The binder covers a patch of helices and loops on L-threonylcarbamoyladenylate synthase from Mucispirillum, where nonpolar side chains lie among polar and charged ones. Every structure and outcome here is a computed prediction, untested by experiment.

Target sequence: MLVLKENIDNLAEVFNISARENIPLIFPTDTIYGIGASISSILANQEIYKIKKRPEHKPFPILAGSFEQAELIADFKSLNSTNYKFICENYNKYITFIIKANESLPDIFKKDNKVAVRIPNKKILCKSLLLHGFPVSATSVNESGQNFLNNISYIIRDFDKIKLFIEGCTIQNISSSIYDISGENIVKIR

Starting binder, a 65-residue minibinder: GMTKKERAQKYFILAMKYVQQIPEARLAGEGTEPILKAMRKELKDNGVDVKEYMKHFNKVLKLIP

A model of the two together, with the target as the first chain:
Amino acid sequence: MLVLKENIDNLAEVFNISARENIPLIFPTDTIYGIGASISSILANQEIYKIKKRPEHKPFPILAGSFEQAELIADFKSLNSTNYKFICENYNKYITFIIKANESLPDIFKKDNKVAVRIPNKKILCKSLLLHGFPVSATSVNESGQNFLNNISYIIRDFDKIKLFIEGCTIQNISSSIYDISGENIVKIR
Amino acid sequence: GMTKKERAQKYFILAMKYVQQIPEARLAGEGTEPILKAMRKELKDNGVDVKEYMKHFNKVLKLIP
Repeated sequence: MLVLKENIDNLAEVFNISARENIPLIFPTDTIYGIGASISSILANQEIYKIKKRPEHKPFPILAGSFEQAELIADFKSLNSTNYKFICENYNKYITFIIKANESLPDIFKKDNKVAVRIPNKKILCKSLLLHGFPVSATSVNESGQNFLNNISYIIRDFDKIKLFIEGCTIQNISSSIYDISGENIVKIR
Repeated sequence: GMTKKERAQKYFILAMKYVQQIPEARLAGEGTEPILKAMRKELKDNGVDVKEYMKHFNKVLKLIP
């Protein structure tokens, strides 16, 4: 079990270890603590479904450090001008956006050819994602259908199958809002 | 054979596999030639469409530090 305090280098290093070893990690985001893995590791992301007992038809949100990094997974060119303006003006407001997925994105990350993507409002996290080089999935720390944990001591106690942890601060301390902007209209989901 | 979608996904995954090794090699003061050599061998051994694959590789490579 590895537990490191949050800073840009430690978080990027643990993202790299997770990708190389094909194992998930738990880390603080701008909203709440998340369980995640680099999109470069299909195996690590599959393991998260097992740990959470989550149906495979419910893909995880994916965190990107910039719009440019988000373009690896989401088809921003498919957005109409209204929806593109909406995400440009609101991306840092703790919102997850459902957008048409790039064709090359593996099916584990998408549903109905759409991907859930968020650019965190947390500079340390965004810089770490850019240093790592790939977006990282992030879902709440709970078994499916249960309330999420957001305290690192309880998380480590209850999720001891996870071997990689970053201890740090969350900002909003509630889950993100979700908007589907993949179609003609902006649709609030949550 | 593989569909266009299946090929795009396979090439994206393969590109990520090799690109993710580059930052660590650079930090260790090592050249990237062993990584690229291993990649080219895998492309050849599996009959990969190199031109199509390199579009994915270069897109992914552009975003690492």

Each variant is made from and compared with the incumbent, the best design so far. Swaps are always in the binder, and the residues they contact are the target's.

Problem: Binder F12, in helix 1, packs against target I39, L72, S104 and P106. Does F12->T enhance predicted affinity?

Solution: No, it is greatly diminished. Threonine only grazes S104, and other contacts fade, including binder K5's salt bridge to target D107. The large ring probably seats the helix.

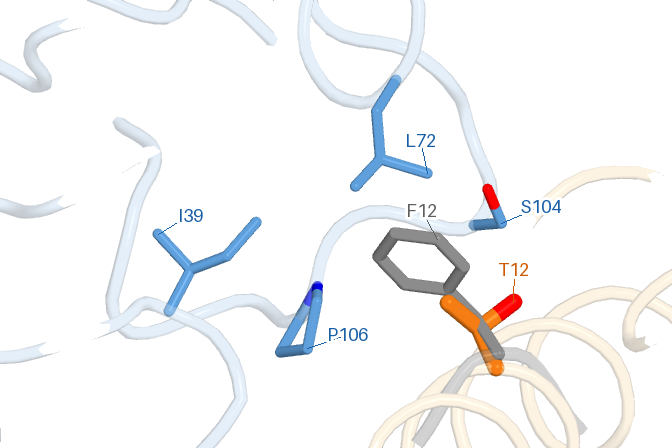
F12->T by target I39, L72, S104 and P106, with the old side chain gray, the new orange and target residues blue. In every panel, a dashed line is a polar contact in that particular model; only those that persist from model to model count as bonds in the text.

Problem: Binder Q9 packs on target S104, L105 and P106 and hydrogen-bonds to D107 and the L105 backbone. Binder E24 pairs with target R20, and binder K62 brushes target E68. Is Q9->K/E24->M/K62->Y likely to hurt the interaction?

Solution: Yes, it likely hurts badly. No reliable pose emerges. Lost polar contacts may be responsible, but no single swap can be blamed.

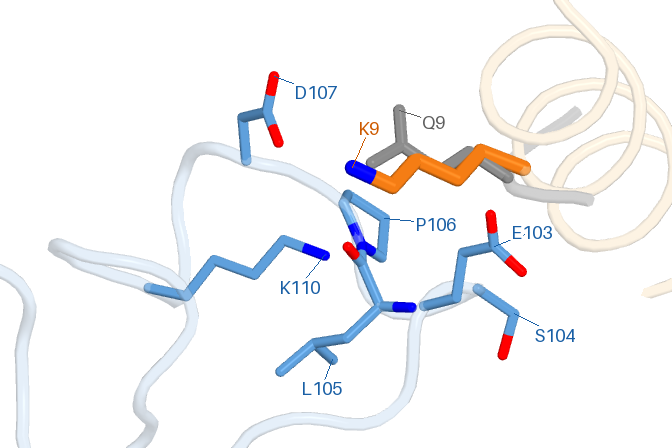
Q9->K, overlaid on the earlier pose, by target E103 through D107 and K110.

Problem: Binder H56, in helix 3, just reaches target S104. Is H56->Y worth pursuing?

Solution: Yes, it is predicted to bind better and becomes the incumbent. Tyrosine packs against S104, its longer side chain probably closing a gap.

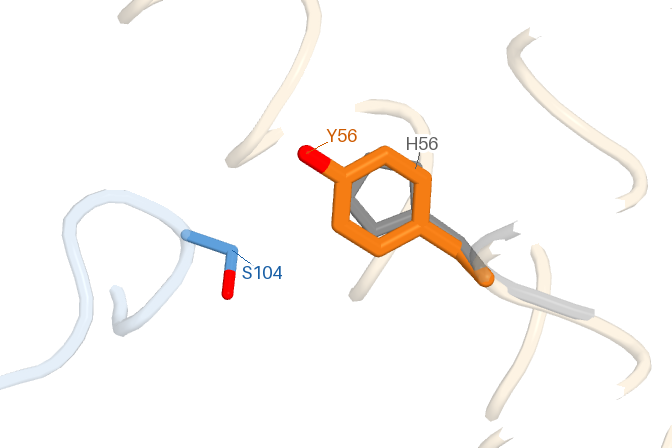
H56->Y by target S104.

Problem: Binder Q20 hydrogen-bonds to target S40 and packs on F134. With Q20->N, would binding get stronger?

Solution: No, it is expected to weaken. Asparagine keeps F134 but loses the hydrogen bond, perhaps because the shorter amide reaches S40 less easily in this design.

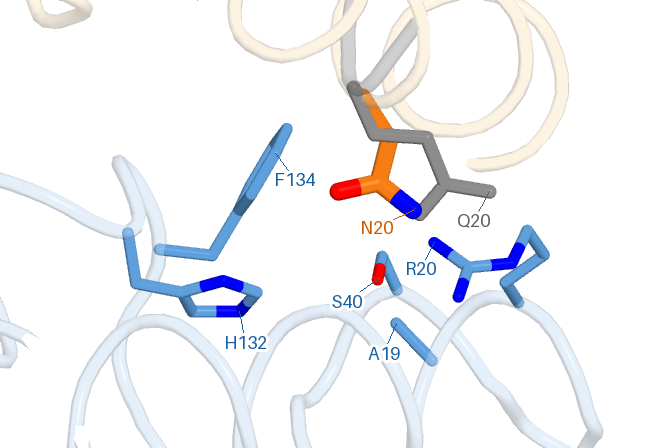
Q20->N by target A19, R20, S40, H132 and F134.

Problem: Binder E24 forms a salt bridge with target R20. Does E24->D enhance predicted affinity?

Solution: No, it is comparable, and the incumbent stays. Aspartate keeps the bridge, so either acid's length seems to serve.

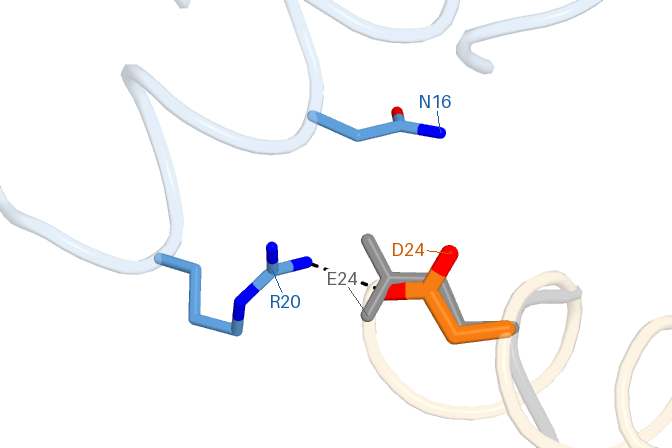
E24->D by target N16 and R20.

Problem: Binder V19 rests on target F134. Is V19->K likely to hurt the interaction?

Solution: Yes, it likely hurts severely. The binder has no dependable placement, plausibly because a long, charged side chain fits poorly into this nonpolar contact.

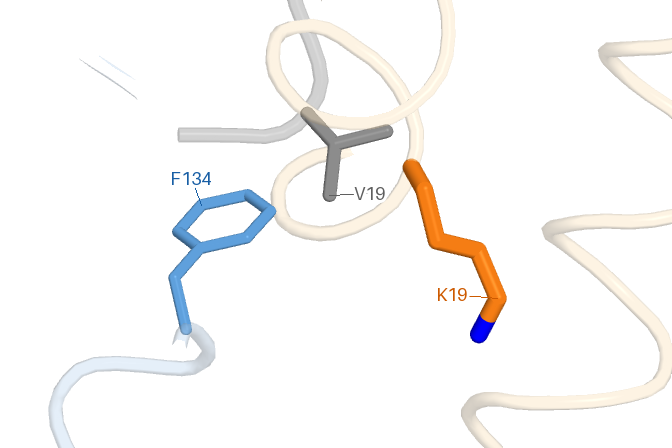
V19->K by target F134.

Problem: Binder Q9 hydrogen-bonds to target L105 and D107. Is Q9->D worth pursuing?

Solution: No, it is predicted to bind far worse. Aspartate packs on I42 and P106 without either hydrogen bond, and the pose shifts, pulling binder F12 off target I39. The carboxylate lacks glutamine's hydrogen-bond donor and may be repelled by D107.

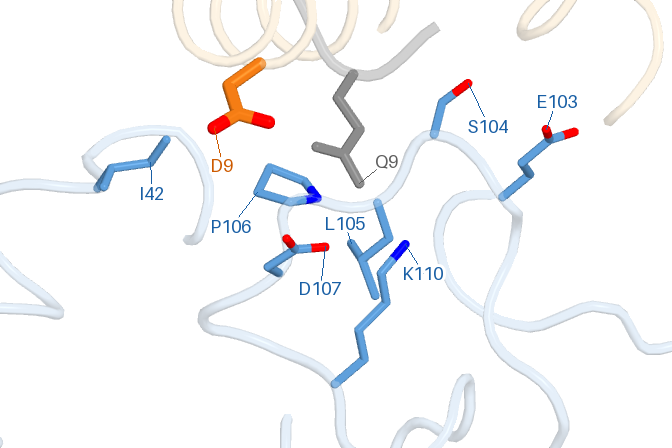
Q9->D by target I42, E103 through D107 and K110.

Problem: Binder K4 grazes target E103, while binder E24 and Y56 contact target R20 and S104, respectively. With K4->L/E24->L/Y56->F, would binding get stronger?

Solution: No, it is expected to weaken sharply. The pose becomes uncertain. Leucine cannot form the salt bridge to R20, but the other swaps could matter too.

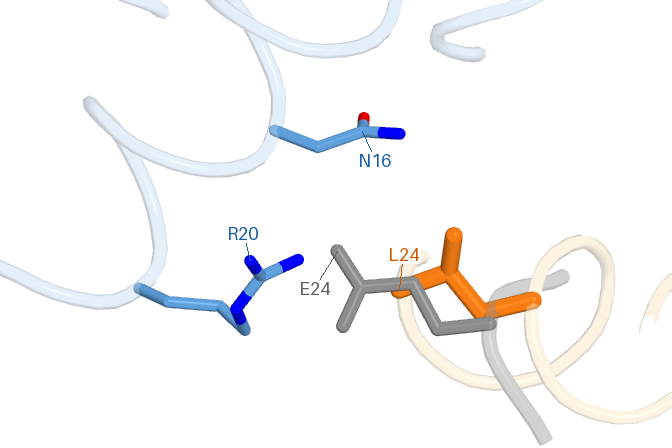
E24->L by target N16 and R20.

Problem: Binder L63, in helix 3, lies against target E68 and L72. Does L63->V enhance predicted affinity?

Solution: No, it is comparable, so leucine stays. Valine keeps both contacts, suggesting that a smaller nonpolar group suffices.

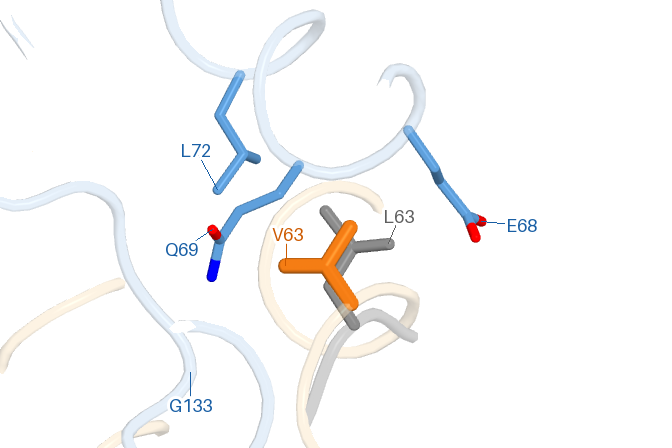
L63->V by target E68, Q69, L72 and G133.

Problem: Binder V60, in helix 3, packs on target F134. Is V60->M likely to hurt the interaction?

Solution: No, it should actually help, and this variant becomes the incumbent. Methionine still meets F134, and binder K59 gains a hydrogen bond to the target E71 backbone. The longer, flexible side chain may fit the ring better.

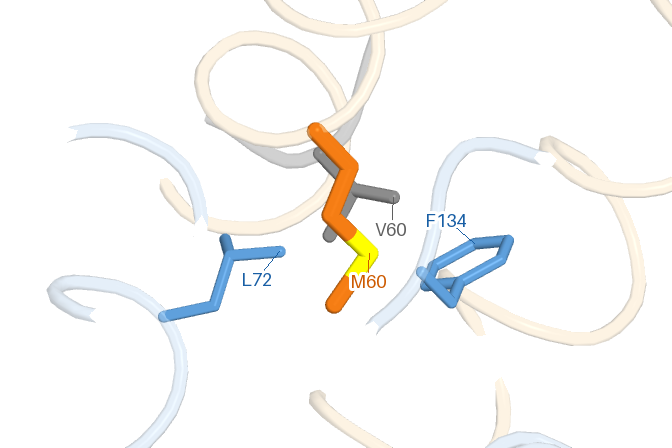
V60->M by target L72 and F134.

Problem: Binder Q20 contacts target S40 and F134, binder Y56 meets target S104, and binder P65, at the chain's end, lies on target L131. Is Q20->M/Y56->L/P65->W worth pursuing?

Solution: No, it is predicted to bind worse. Methionine packs on A19 and F134 but loses the S40 hydrogen bond. Neither leucine nor tryptophan holds a steady contact, and binder K59 releases target E71 and L72. Any of these losses could contribute.

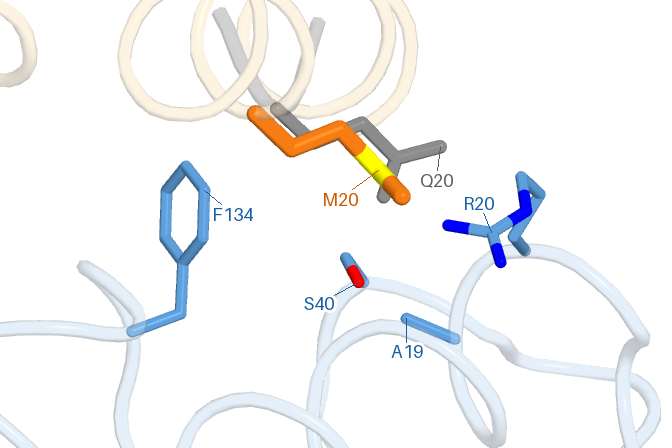
Q20->M by target A19, R20, S40 and F134.

Problem: Binder I13 packs on target P106, binder E24 pairs with target R20, and binder L63 meets target E68 and L72. With I13->W/E24->Q/L63->T, would binding get stronger?

Solution: No, it is expected to weaken greatly. Tryptophan merely brushes S40, glutamine loses the salt bridge, and binder Q9 slips off target P106. Threonine keeps its neighbors and adds Q69, so the other swaps are likelier causes, though neither is isolated.

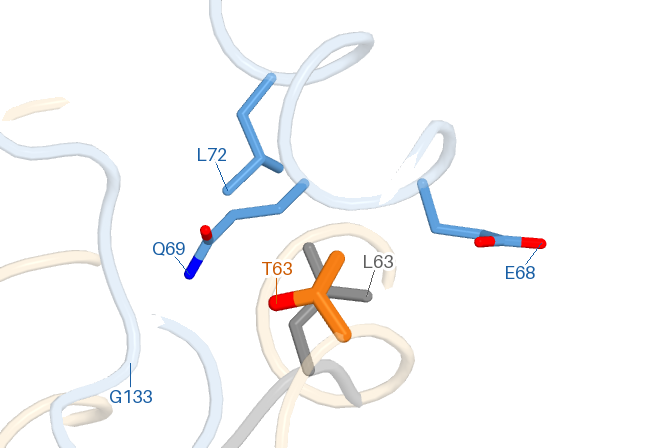
L63->T by target E68, Q69, L72 and G133.

Problem: Binder Q20 contacts target S40 and F134, while binder P23 (helix 1) and K37 (helix 2) have no lasting target contact. Does Q20->N/P23->R/K37->A enhance predicted affinity?

Solution: Yes, it is enhanced, and all three swaps enter the incumbent. Arginine packs on N16 and H132, hydrogen-bonding to N16 and the H132 backbone. Asparagine holds F134 and this time keeps the S40 hydrogen bond, while alanine stays clear of the target. Arginine's reach is a plausible cause, but the credit belongs to the set.

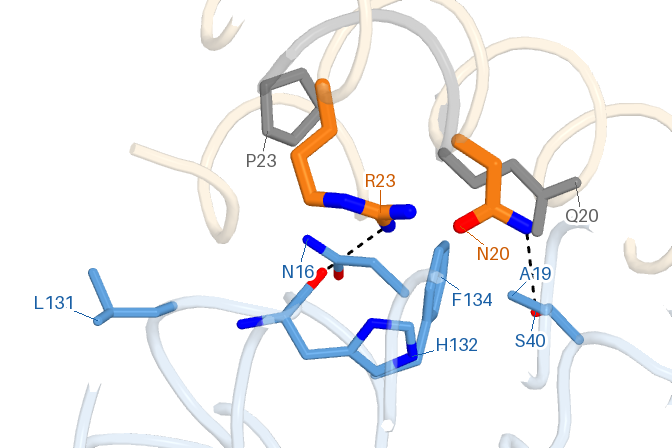
Q20->N/P23->R by target N16, A19, S40, L131, H132 and F134.

Problem: Binder Q9 hydrogen-bonds to target L105 and D107, binder R23 does so to target N16 and H132, and binder P65 covers target L131. Is Q9->M/R23->F/P65->S likely to hurt the interaction?

Solution: Yes, it likely hurts badly. No trustworthy pose is found. Neither methionine nor phenylalanine can replace those hydrogen bonds, which may explain it.

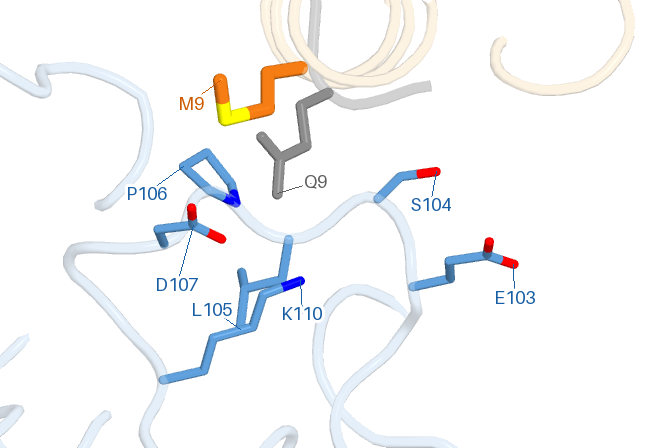
Q9->M by target E103 through D107 and K110.

Problem: Binder K5 packs on target E103 and forms a salt bridge with D107. Is K5->R worth pursuing?

Solution: Not for binding, which is predicted to be about the same, so lysine stays. Arginine preserves both contacts, suggesting that either positive side chain suits these acids.

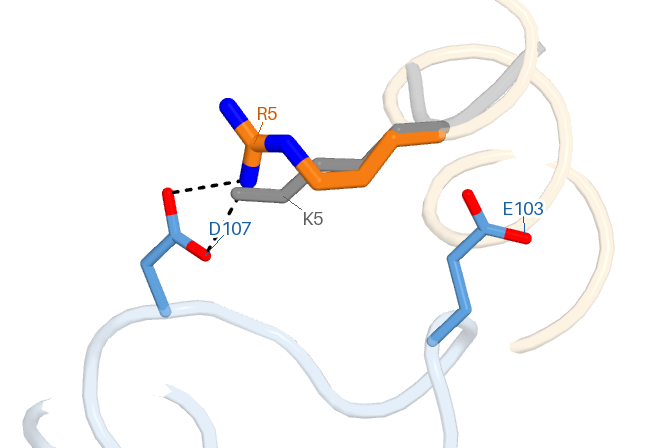
K5->R by target E103 and D107.

Problem: Binder Q9 bonds to target L105 and D107, binder R23 bonds to target N16 and H132, and binder L63 touches target E68 and L72. With Q9->E/R23->E/L63->I, would binding get stronger?

Solution: No, it is expected to weaken sharply. Binder E9 keeps only its P106 packing and brings negative charge close to target D107. Binder E23 just skims target L131, H132 and G133, while isoleucine retains both contacts. Lost hydrogen bonds and repulsion probably combine.

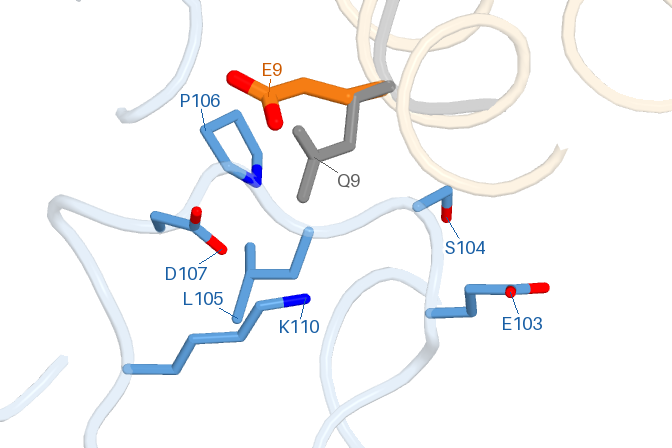
Q9->E by target E103 through D107 and K110.

Problem: Binder R23 packs on and hydrogen-bonds to target N16 and H132. Does R23->F alone enhance predicted affinity?

Solution: No, it is diminished. The ring packs on both residues but makes no hydrogen bonds, and binder N20 loses target F134. Bulk alone apparently cannot replace arginine's polar tip.

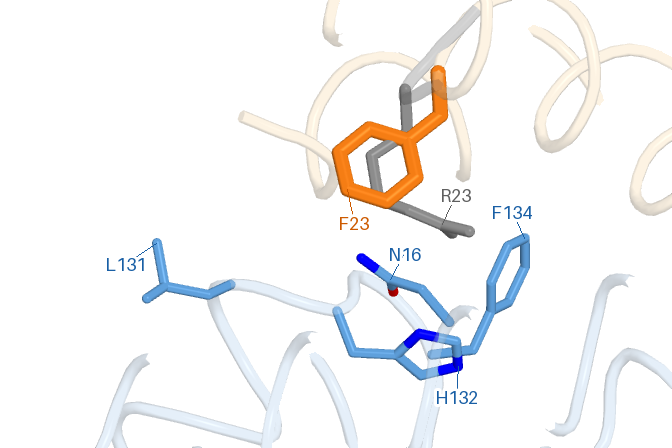
R23->F by target N16, L131, H132 and F134.

Problem: Binder K59 packs on target L72 and hydrogen-bonds to the E71 backbone. Is K59->Q likely to hurt the interaction?

Solution: No, it probably stays the same, and the incumbent stands. Glutamine keeps only the L72 packing, so the hydrogen bond seems to add little and is unlikely to explain the earlier gain from V60->M.

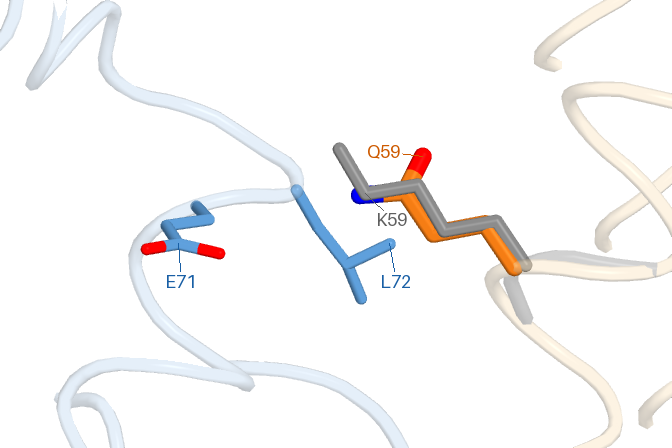
K59->Q by target E71 and L72.

The best design carries Q20->N/P23->R/K37->A/H56->Y/V60->M. It is predicted to bind far better than the start, with a confidently modelled interface.

Final binder: GMTKKERAQKYFILAMKYVNQIREARLAGEGTEPILAAMRKELKDNGVDVKEYMKYFNKMLKLIP

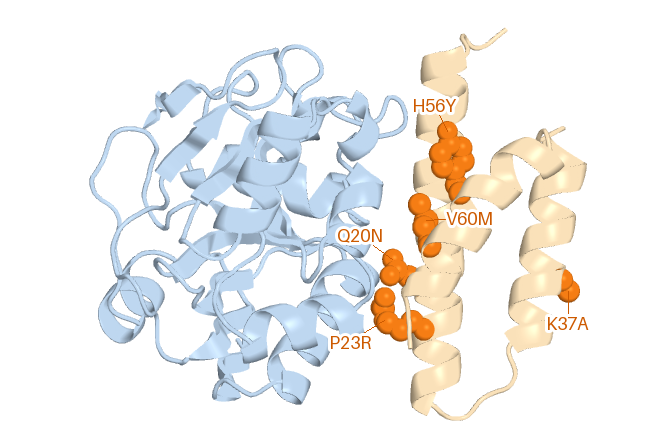
The whole final complex, with the target pale blue, the binder pale orange and side chains changed from the start as orange spheres.

The predictions favor a nonpolar center held mainly by helix 1. Binder F12 supplies a large ring against target I39, L72, S104 and P106, with binder I13 also on P106. Binder M16, V19 and M60 cover target F134. In helix 3, methionine at 60 outperforms valine, and tyrosine at 56 outperforms histidine against target S104.

Around that center, they favor well-matched polar groups: binder Q9 for target D107 and the L105 backbone, and binder R23 for target N16 and the H132 backbone. An amide at binder position 20 serves target S40, though asparagine is favored only alongside other swaps. Lysine or arginine at binder position 5 suits target D107, and either acid at 24 suits target R20. Binder positions 59 and 63 tolerate glutamine and valine, respectively.

The predictions argue against shrinking binder F12 to threonine, putting lysine at 19, placing an acid at 9 or trading R23 for phenylalanine. Every variant that replaces binder Q9 or removes the charge at 24 also fares far worse, although only Q9->D among them is tested alone.